# Fitting a nanobody to an ArsR-type protein

How does a binder grip a surface where oily and charged groups lie side by side? This site on the HTH arsR-type domain-containing protein from Tepidibacillus mixes leucine, methionine and isoleucine with aspartate and lysine, across helices and loops. Covering nonpolar groups generally pays, but polar groups that lose their water need new partners.

Target sequence: MNEIEKQAEILKILGDKTRLTIFSLLKVRELCVCELTDLLDVSQPAISQHLRKLKLLNLVKERKVGQWVHYSIRKPNEDELLLKSIIDHLPDMTSMIMILDQGKSCNFSEAKK

Starting nanobody (VHH) sequence: QVQLQESGGGLVQPGGSLRLSCTASESISNLMVMGWYRQISGKERELVARILLLFGKLDYSDSVKGRFTITRDNTKNTVYLQMNSLKRGDTAVYYCNAIKSTPRPSENIWGQGTQVTVSS

All structures and binding effects here are computed predictions, not laboratory measurements. Residues are numbered sequentially along each chain, not by an antibody scheme. Every swap is made in the binder, and each step starts from the baseline, the best design so far.

## Step 1: p.Ser106Leu

Is the binder predicted to bind better or worse after p.Ser106Leu?

Result: Far worse, so the baseline stays. In CDR3, Ser106 hydrogen-bonds to the side chain and backbone of target Ser95, and through its own backbone to target Asp92. The variant has no reliable bound structure. Leucine is bulkier and lacks a hydroxyl, which probably disrupts this polar network.

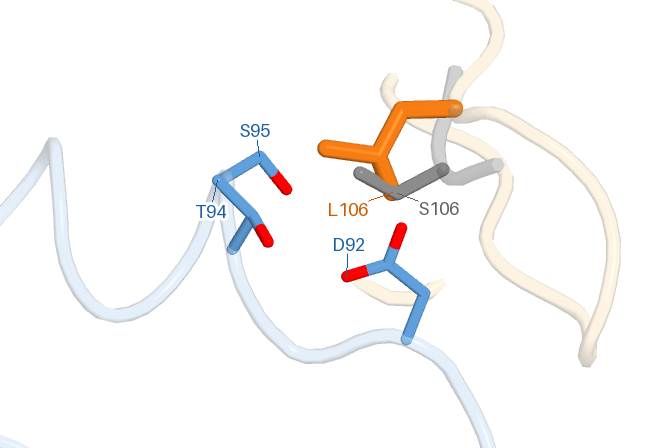
Close-up of p.Ser106Leu, with the old side chain gray, the new one orange, and target Asp92, Thr94 and Ser95 blue. Dashes in these pictures mark polar contacts in a single prediction; the description keeps to bonds found in a majority of the models.

## Step 2: p.Phe55Val

Where does p.Phe55Val stand against the baseline in predicted binding?

Result: Far behind, and it is dropped. Phe55 in CDR2 lies against target Lys17, Thr18, Thr21, Leu40 and Asp41. With valine, the binder cannot be placed with confidence. The short side chain presumably cannot span the surface that the ring covers.

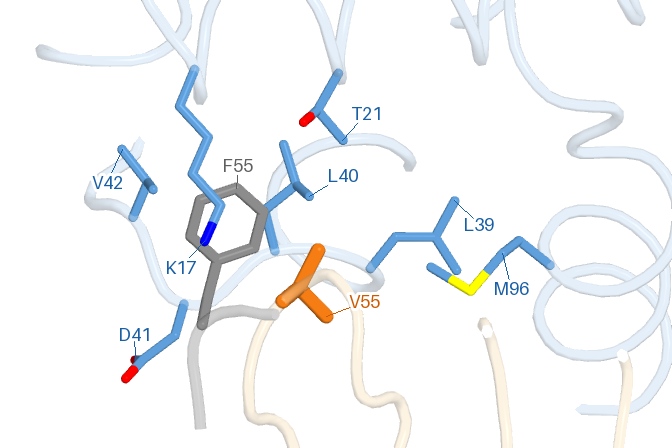
The p.Phe55Val swap among target Lys17, Thr21, Leu40 and Asp41.

## Step 3: p.Arg50Lys + p.Ser101Phe

Is modelled binding weaker or stronger with p.Arg50Lys + p.Ser101Phe?

Result: Much weaker, so neither is kept. Arg50 in CDR2 touches target Ile99, while Ser101 in CDR3 hydrogen-bonds to the backbone of target Asp92. No convincing complex emerges, and either the shorter lysine or the loss of the hydroxyl could be responsible.

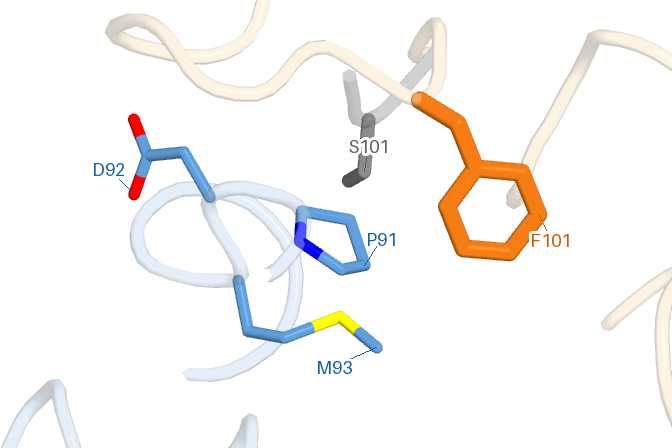
The p.Ser101Phe swap beside target Pro91, Asp92 and Met93.

## Step 4: p.Thr102Phe

After p.Thr102Phe, does predicted binding go down?

Result: No, it goes up, making this the baseline. This CDR3 position trades a backbone hydrogen bond with target Asp92 for contact with target Pro91, a plausible partner for an aromatic ring. Binder Ser101 picks up a backbone-to-backbone bond with Asp92, and binder Leu52 reaches target Met96. However, binder Leu54 leaves target Thr21, binder Pro103 leaves target His89, and binder Arg104 approaches the like-charged target Lys27. These mixed shifts leave the source of the gain uncertain.

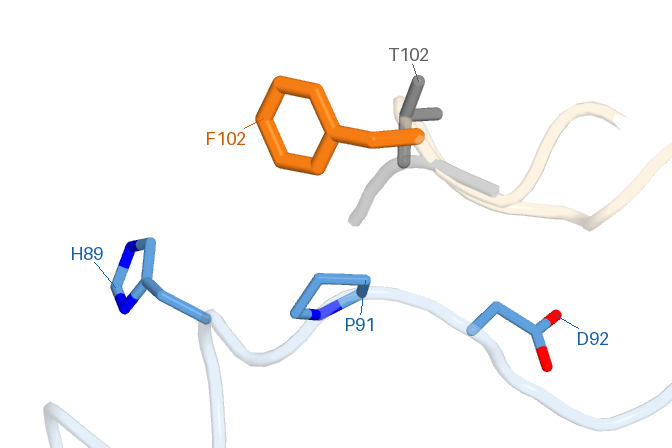
The p.Thr102Phe swap with target His89, Pro91 and Asp92.

## Step 5: p.Phe55Asp + p.Ser101Asn

Does p.Phe55Asp + p.Ser101Asn strengthen or weaken the modelled complex?

Result: It weakens it greatly, leaving no dependable structure, and is discarded. Aspartate puts a charge where the ring covers target Lys17, Thr18, Thr21 and Leu40. Asparagine may also upset serine's hydrogen bonds to target Asp92, but the effects cannot be separated.

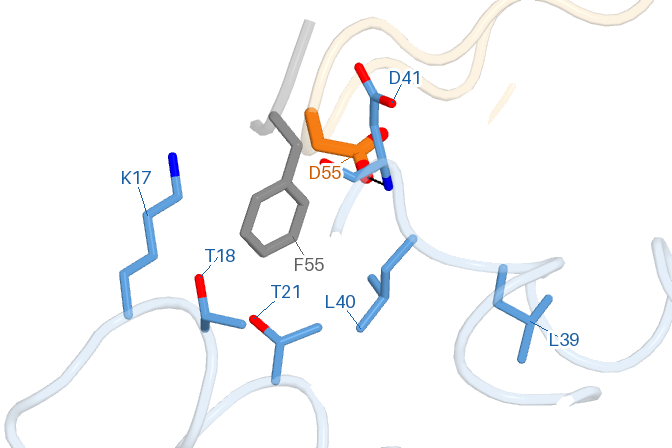
The p.Phe55Asp swap near target Lys17, Thr18, Thr21 and Leu40.

## Step 6: p.Lys57Ile

What happens to predicted affinity when p.Lys57Ile is introduced?

Result: It falls sharply, so lysine stays. Lys57 in CDR2 hydrogen-bonds to the backbone of target Asp38 and rests against target Leu40 and Asp41. The variant's placement is uncertain, but isoleucine lacks the charged amine that likely suits this acidic stretch.

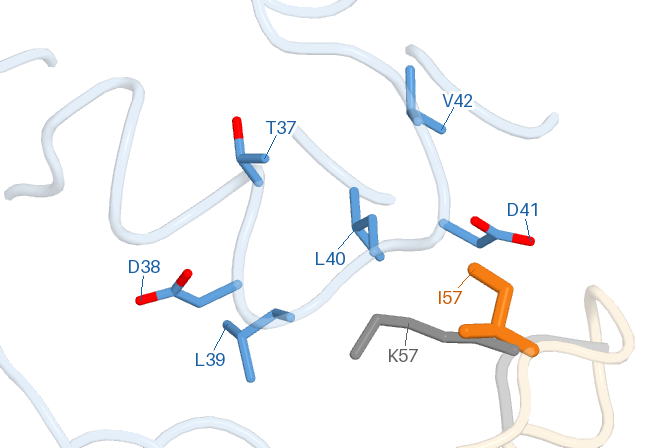
The p.Lys57Ile variant laid onto the earlier design's pose, with target Asp38, Leu40 and Asp41.

## Step 7: p.Lys57Arg + p.Ile99Gly

Should we expect better or worse binding after p.Lys57Arg + p.Ile99Gly?

Result: Far worse in the prediction, which finds no trustworthy arrangement, so both are dropped. Arginine keeps the charge near target Asp38 but changes its shape. Glycine removes the CDR3 side chain that meets target Ser95 and Ile99, and may loosen the loop. Either could do the damage.

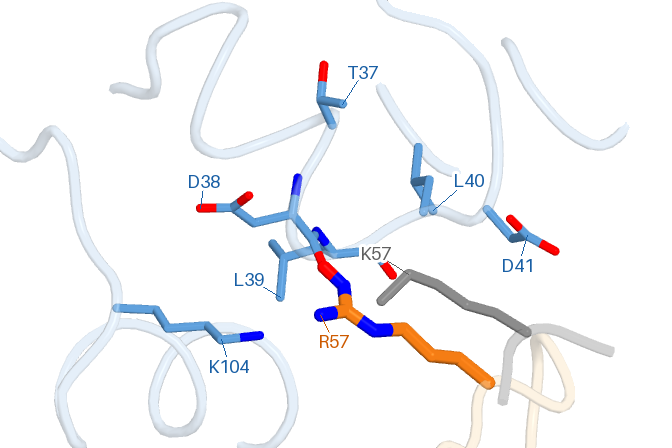
The p.Lys57Arg swap beside target Asp38, Leu40 and Asp41.

## Step 8: p.Arg50Leu

Where does p.Arg50Leu place in computed binding, relative to the baseline?

Result: Far behind, so arginine remains. Binder Arg50 leans on target Ile99, seemingly a good partner for leucine, yet the variant finds no clear binding position. Reach or charge may matter, though this contact alone does not explain the loss.

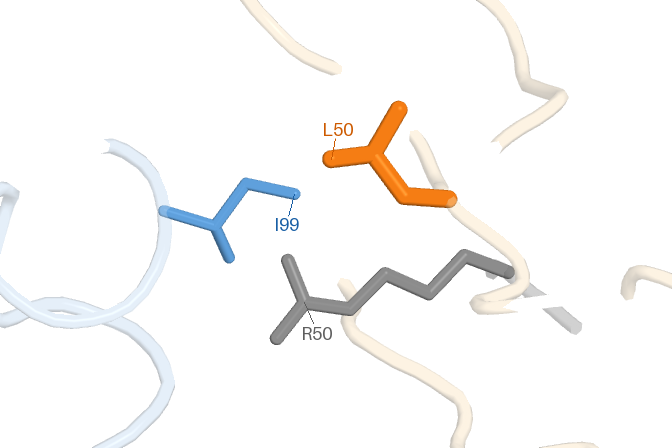
The p.Arg50Leu swap and target Ile99.

## Step 9: p.Leu52Phe

Weaker or stronger: what is the prediction for p.Leu52Phe?

Result: Stronger, and it joins Phe102 in the baseline. Leu52 in CDR2 contacts target Leu39 and Met96. Phenylalanine keeps these and extends to target Ile99, while binder Val33 gains contact with Met96. The larger ring appears to cover this hydrophobic patch more fully.

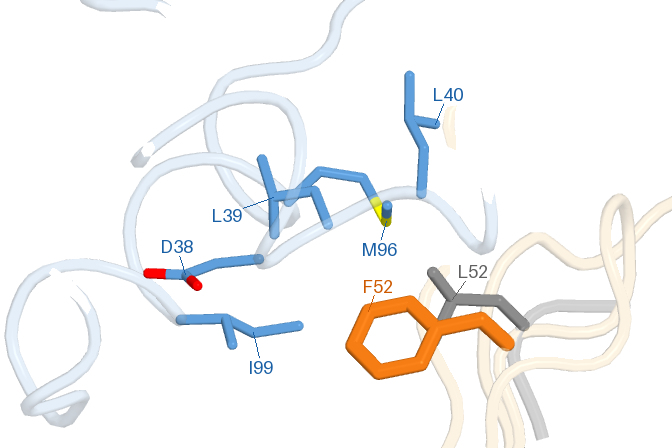
The p.Leu52Phe swap among target Leu39, Met96 and Ile99.

## Step 10: p.Glu107Thr + p.Asn108Val

Does computed binding drop after p.Glu107Thr + p.Asn108Val?

Result: No, it stays about level, and the baseline is unchanged. Both CDR3 positions only graze target Ser95, before and after, which probably explains why their chemistry matters little here.

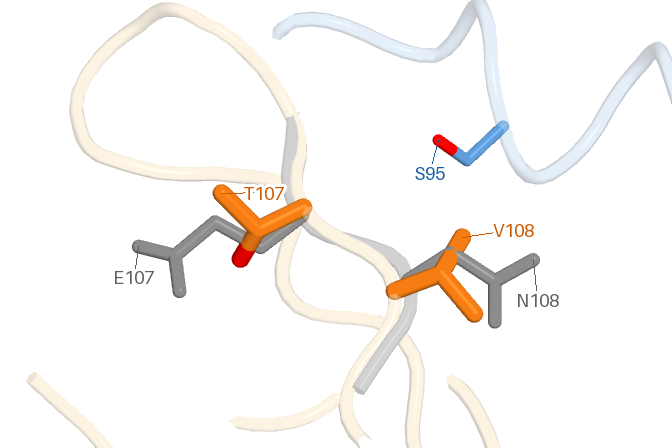
The p.Glu107Thr + p.Asn108Val swaps near target Ser95.

## Step 11: p.Lys57Leu + p.Asn108Tyr

Is p.Lys57Leu + p.Asn108Tyr expected to strengthen or weaken the complex?

Result: The predicted complex weakens severely and has no reliable geometry, so neither is kept. Leucine cannot reproduce lysine's hydrogen bond to target Asp38. Since binder Asn108 merely brushes target Ser95, the lysine swap is the likelier cause, although the bulky tyrosine may contribute.

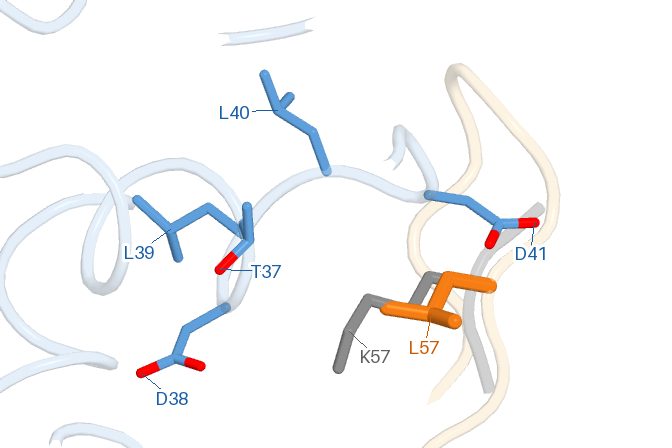
The p.Lys57Leu swap laid onto the earlier design's pose, with target Asp38 and Asp41.

## Step 12: p.Pro105Glu

How does predicted affinity respond to p.Pro105Glu?

Result: It falls, and the baseline stands. Either residue at this CDR3 position hardly meets target Asp92, so the effect may be indirect, through loop shape. Binder Ser101 loses its backbone-to-backbone bond with Asp92 as Phe102 gains one, and binder Ile99 leaves target Met96. Binder Pro103 regains target His89 and binder Arg104 moves away from target Lys27, apparently without compensating.

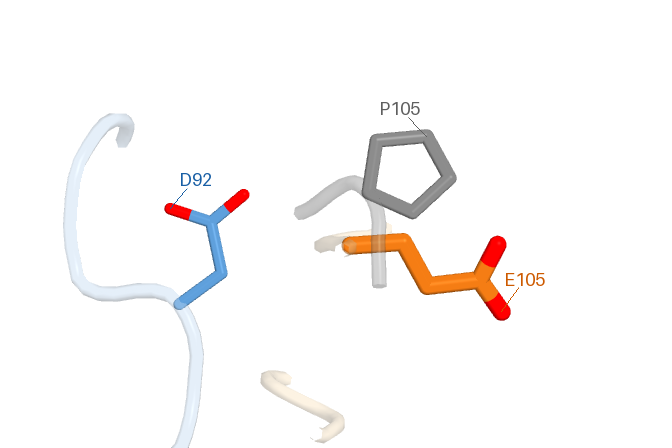
The p.Pro105Glu swap and target Asp92.

## Step 13: p.Lys57Asp

Would modelled binding be better or worse with p.Lys57Asp?

Result: Far worse, so it is set aside. Binder Lys57 sits against target Asp38 and Asp41, bonding to the former's backbone. The variant cannot be positioned reliably. Aspartate removes the amine, as isoleucine and leucine do, and probably adds charge repulsion.

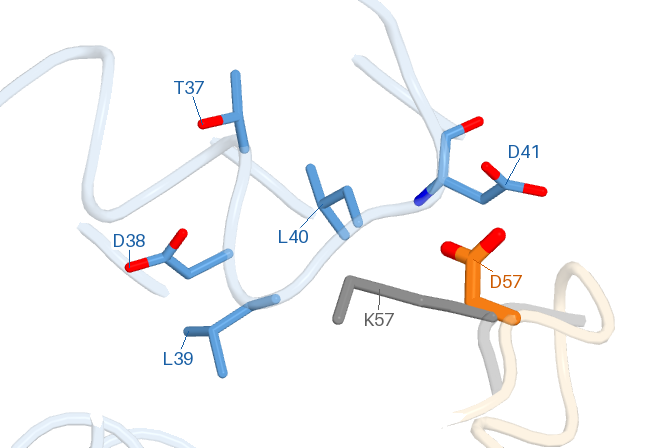
The p.Lys57Asp variant laid onto the earlier design's pose, beside target Asp38 and Asp41.

## Step 14: p.Arg50Ile

Is p.Arg50Ile ahead of the baseline or behind it in predicted binding?

Result: Far behind, and it is dropped. Isoleucine scarcely reaches target Ile99, which arginine contacts. Binder Lys57 loses its packing against target Asp38, and binder Ile99 leaves target Met96. New contacts from binder Leu54 to target Lys17 and Thr21, and binder Phe55 to target Val42, seem not to compensate. As with leucine, a shorter, uncharged side chain appears to be a poor substitute.

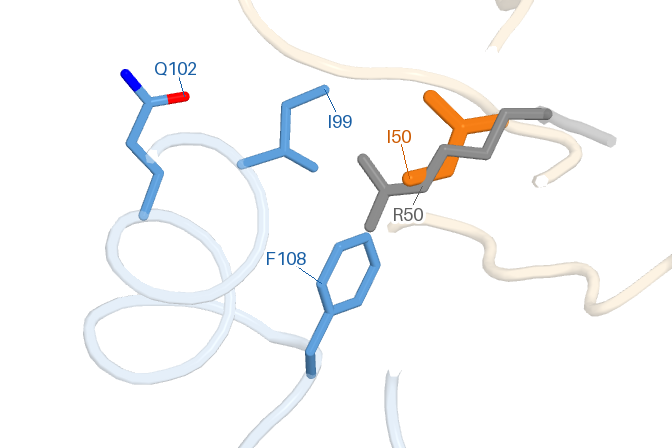
The p.Arg50Ile swap with target Ile99, Gln102 and Phe108.

## Step 15: p.Phe102Thr + p.Pro105Glu

Is computed binding weaker or stronger with p.Phe102Thr + p.Pro105Glu?

Result: Stronger, and both enter the baseline. Binder Phe102 has by now no consistent target contact, whereas threonine restores the backbone bond with target Asp92. Binder Pro103 meets target His89, and binder Ser106 adds a hydrogen bond to Asp92's backbone, although Ser101 loses its backbone-to-backbone bond there. Binder Arg104 gives up a bond to target Leu90's backbone but escapes target Lys27.

Comparison with step 12 shows that, alongside Glu105, the predictions prefer threonine to phenylalanine, perhaps because the loop settles differently. Whether glutamate itself helps alongside Thr102 is not isolated.

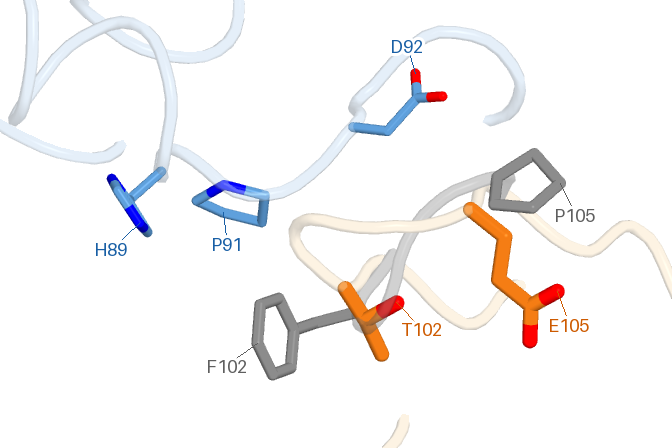
The p.Phe102Thr + p.Pro105Glu swaps near target His89, Pro91 and Asp92.

## Step 16: p.Phe52Val

After p.Phe52Val, does modelled binding decline?

Result: Yes, it declines, so phenylalanine stays. The ring covers target Leu39, Met96 and Ile99, while valine only skims Leu39 and Met96. Packing is also lost between binder Met32 and target Met93, and between binder Lys57 and target Asp38. Together with step 9, this suggests that the patch rewards hydrophobic bulk.

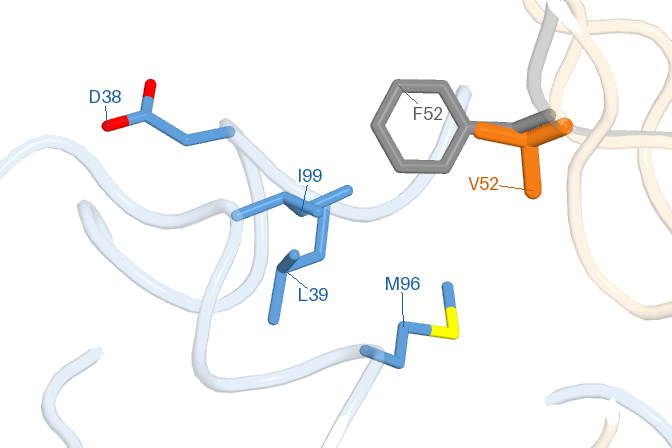
The p.Phe52Val swap among target Leu39, Met96 and Ile99.

## Step 17: p.Ser106Leu

On the present baseline, does p.Ser106Leu strengthen or weaken the predicted complex?

Result: It weakens it greatly and is again discarded, with no credible bound structure. Binder Ser106 now hydrogen-bonds to the backbones of target Asp92 and Ser95 and to Ser95's side chain. Its small hydroxyl group seems to remain important.

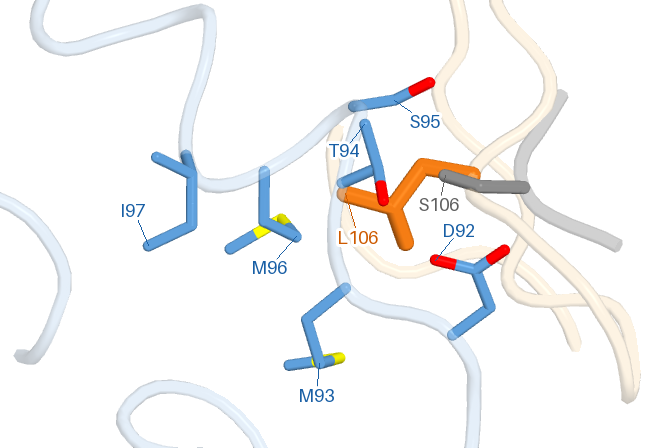
The p.Ser106Leu variant laid onto the earlier design's pose, with target Asp92 and Ser95.

## Step 18: p.Asp59Glu + p.Ser106Arg

What becomes of predicted affinity with p.Asp59Glu + p.Ser106Arg?

Result: It falls steeply, and neither is kept. Arginine forms a salt bridge with target Asp92 and touches target Thr94 and Ser95, but serine's hydrogen bonds vanish. Binder Met32 leaves target Met96 for Pro91, and binder Ile99 loses target Met96 and Ile99. New contacts from binder Leu54 to target Lys17 and binder Ser101 to Asp92 seem insufficient. Position 59 in CDR2 has no lasting target contact either way, so arginine's bulk is the likelier cause, though unproven.

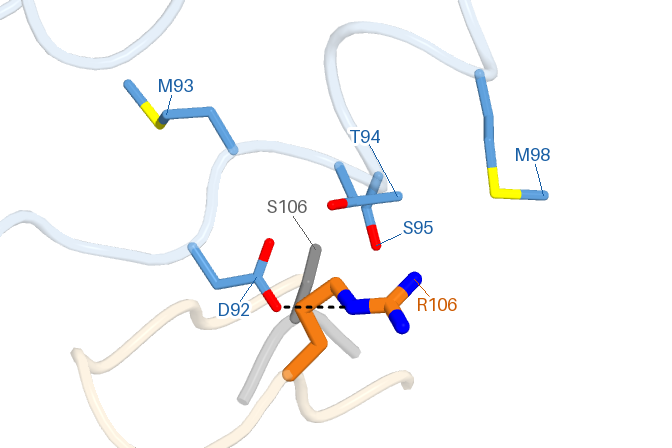
The p.Ser106Arg swap beside target Asp92, Thr94 and Ser95.

## What this target wants

The best design comes from step 15 and is predicted to bind far better than the start. It carries p.Leu52Phe + p.Pro105Glu, with position 102 back to threonine.

Final sequence: QVQLQESGGGLVQPGGSLRLSCTASESISNLMVMGWYRQISGKERELVARIFLLFGKLDYSDSVKGRFTITRDNTKNTVYLQMNSLKRGDTAVYYCNAIKSTPRESENIWGQGTQVTVSS

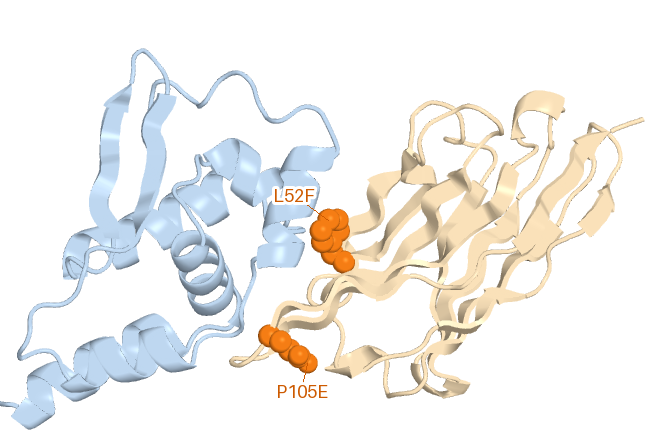
The final complex, with the target pale blue, the binder pale orange, and side chains that differ from the start as orange spheres.

The predictions favor large hydrophobic rings in CDR2: Phe52 over target Leu39, Met96 and Ile99, and Phe55 against target Lys17, Thr18, Thr21 and Leu40. Binder Met32, Val33 and Ile99 complete the cover around target Met96. Long, positive side chains are also preferred, with binder Lys57 beside target Asp38 and Asp41, and binder Arg50 for reasons its contacts leave unclear.

Along target Asp92 and Ser95, the predictions favor small hydrogen-bonding residues in CDR3, namely Ser101, Thr102 and Ser106. Swaps in this loop are best judged in combination, as positions 102 and 105 show, while 107 and 108 tolerate at least some change.

The changes to avoid, by these predictions, are shrinking either ring, putting shorter nonpolar residues at 50 or 57, making 57 acidic, and adding bulk at 106, even when it offers a salt bridge.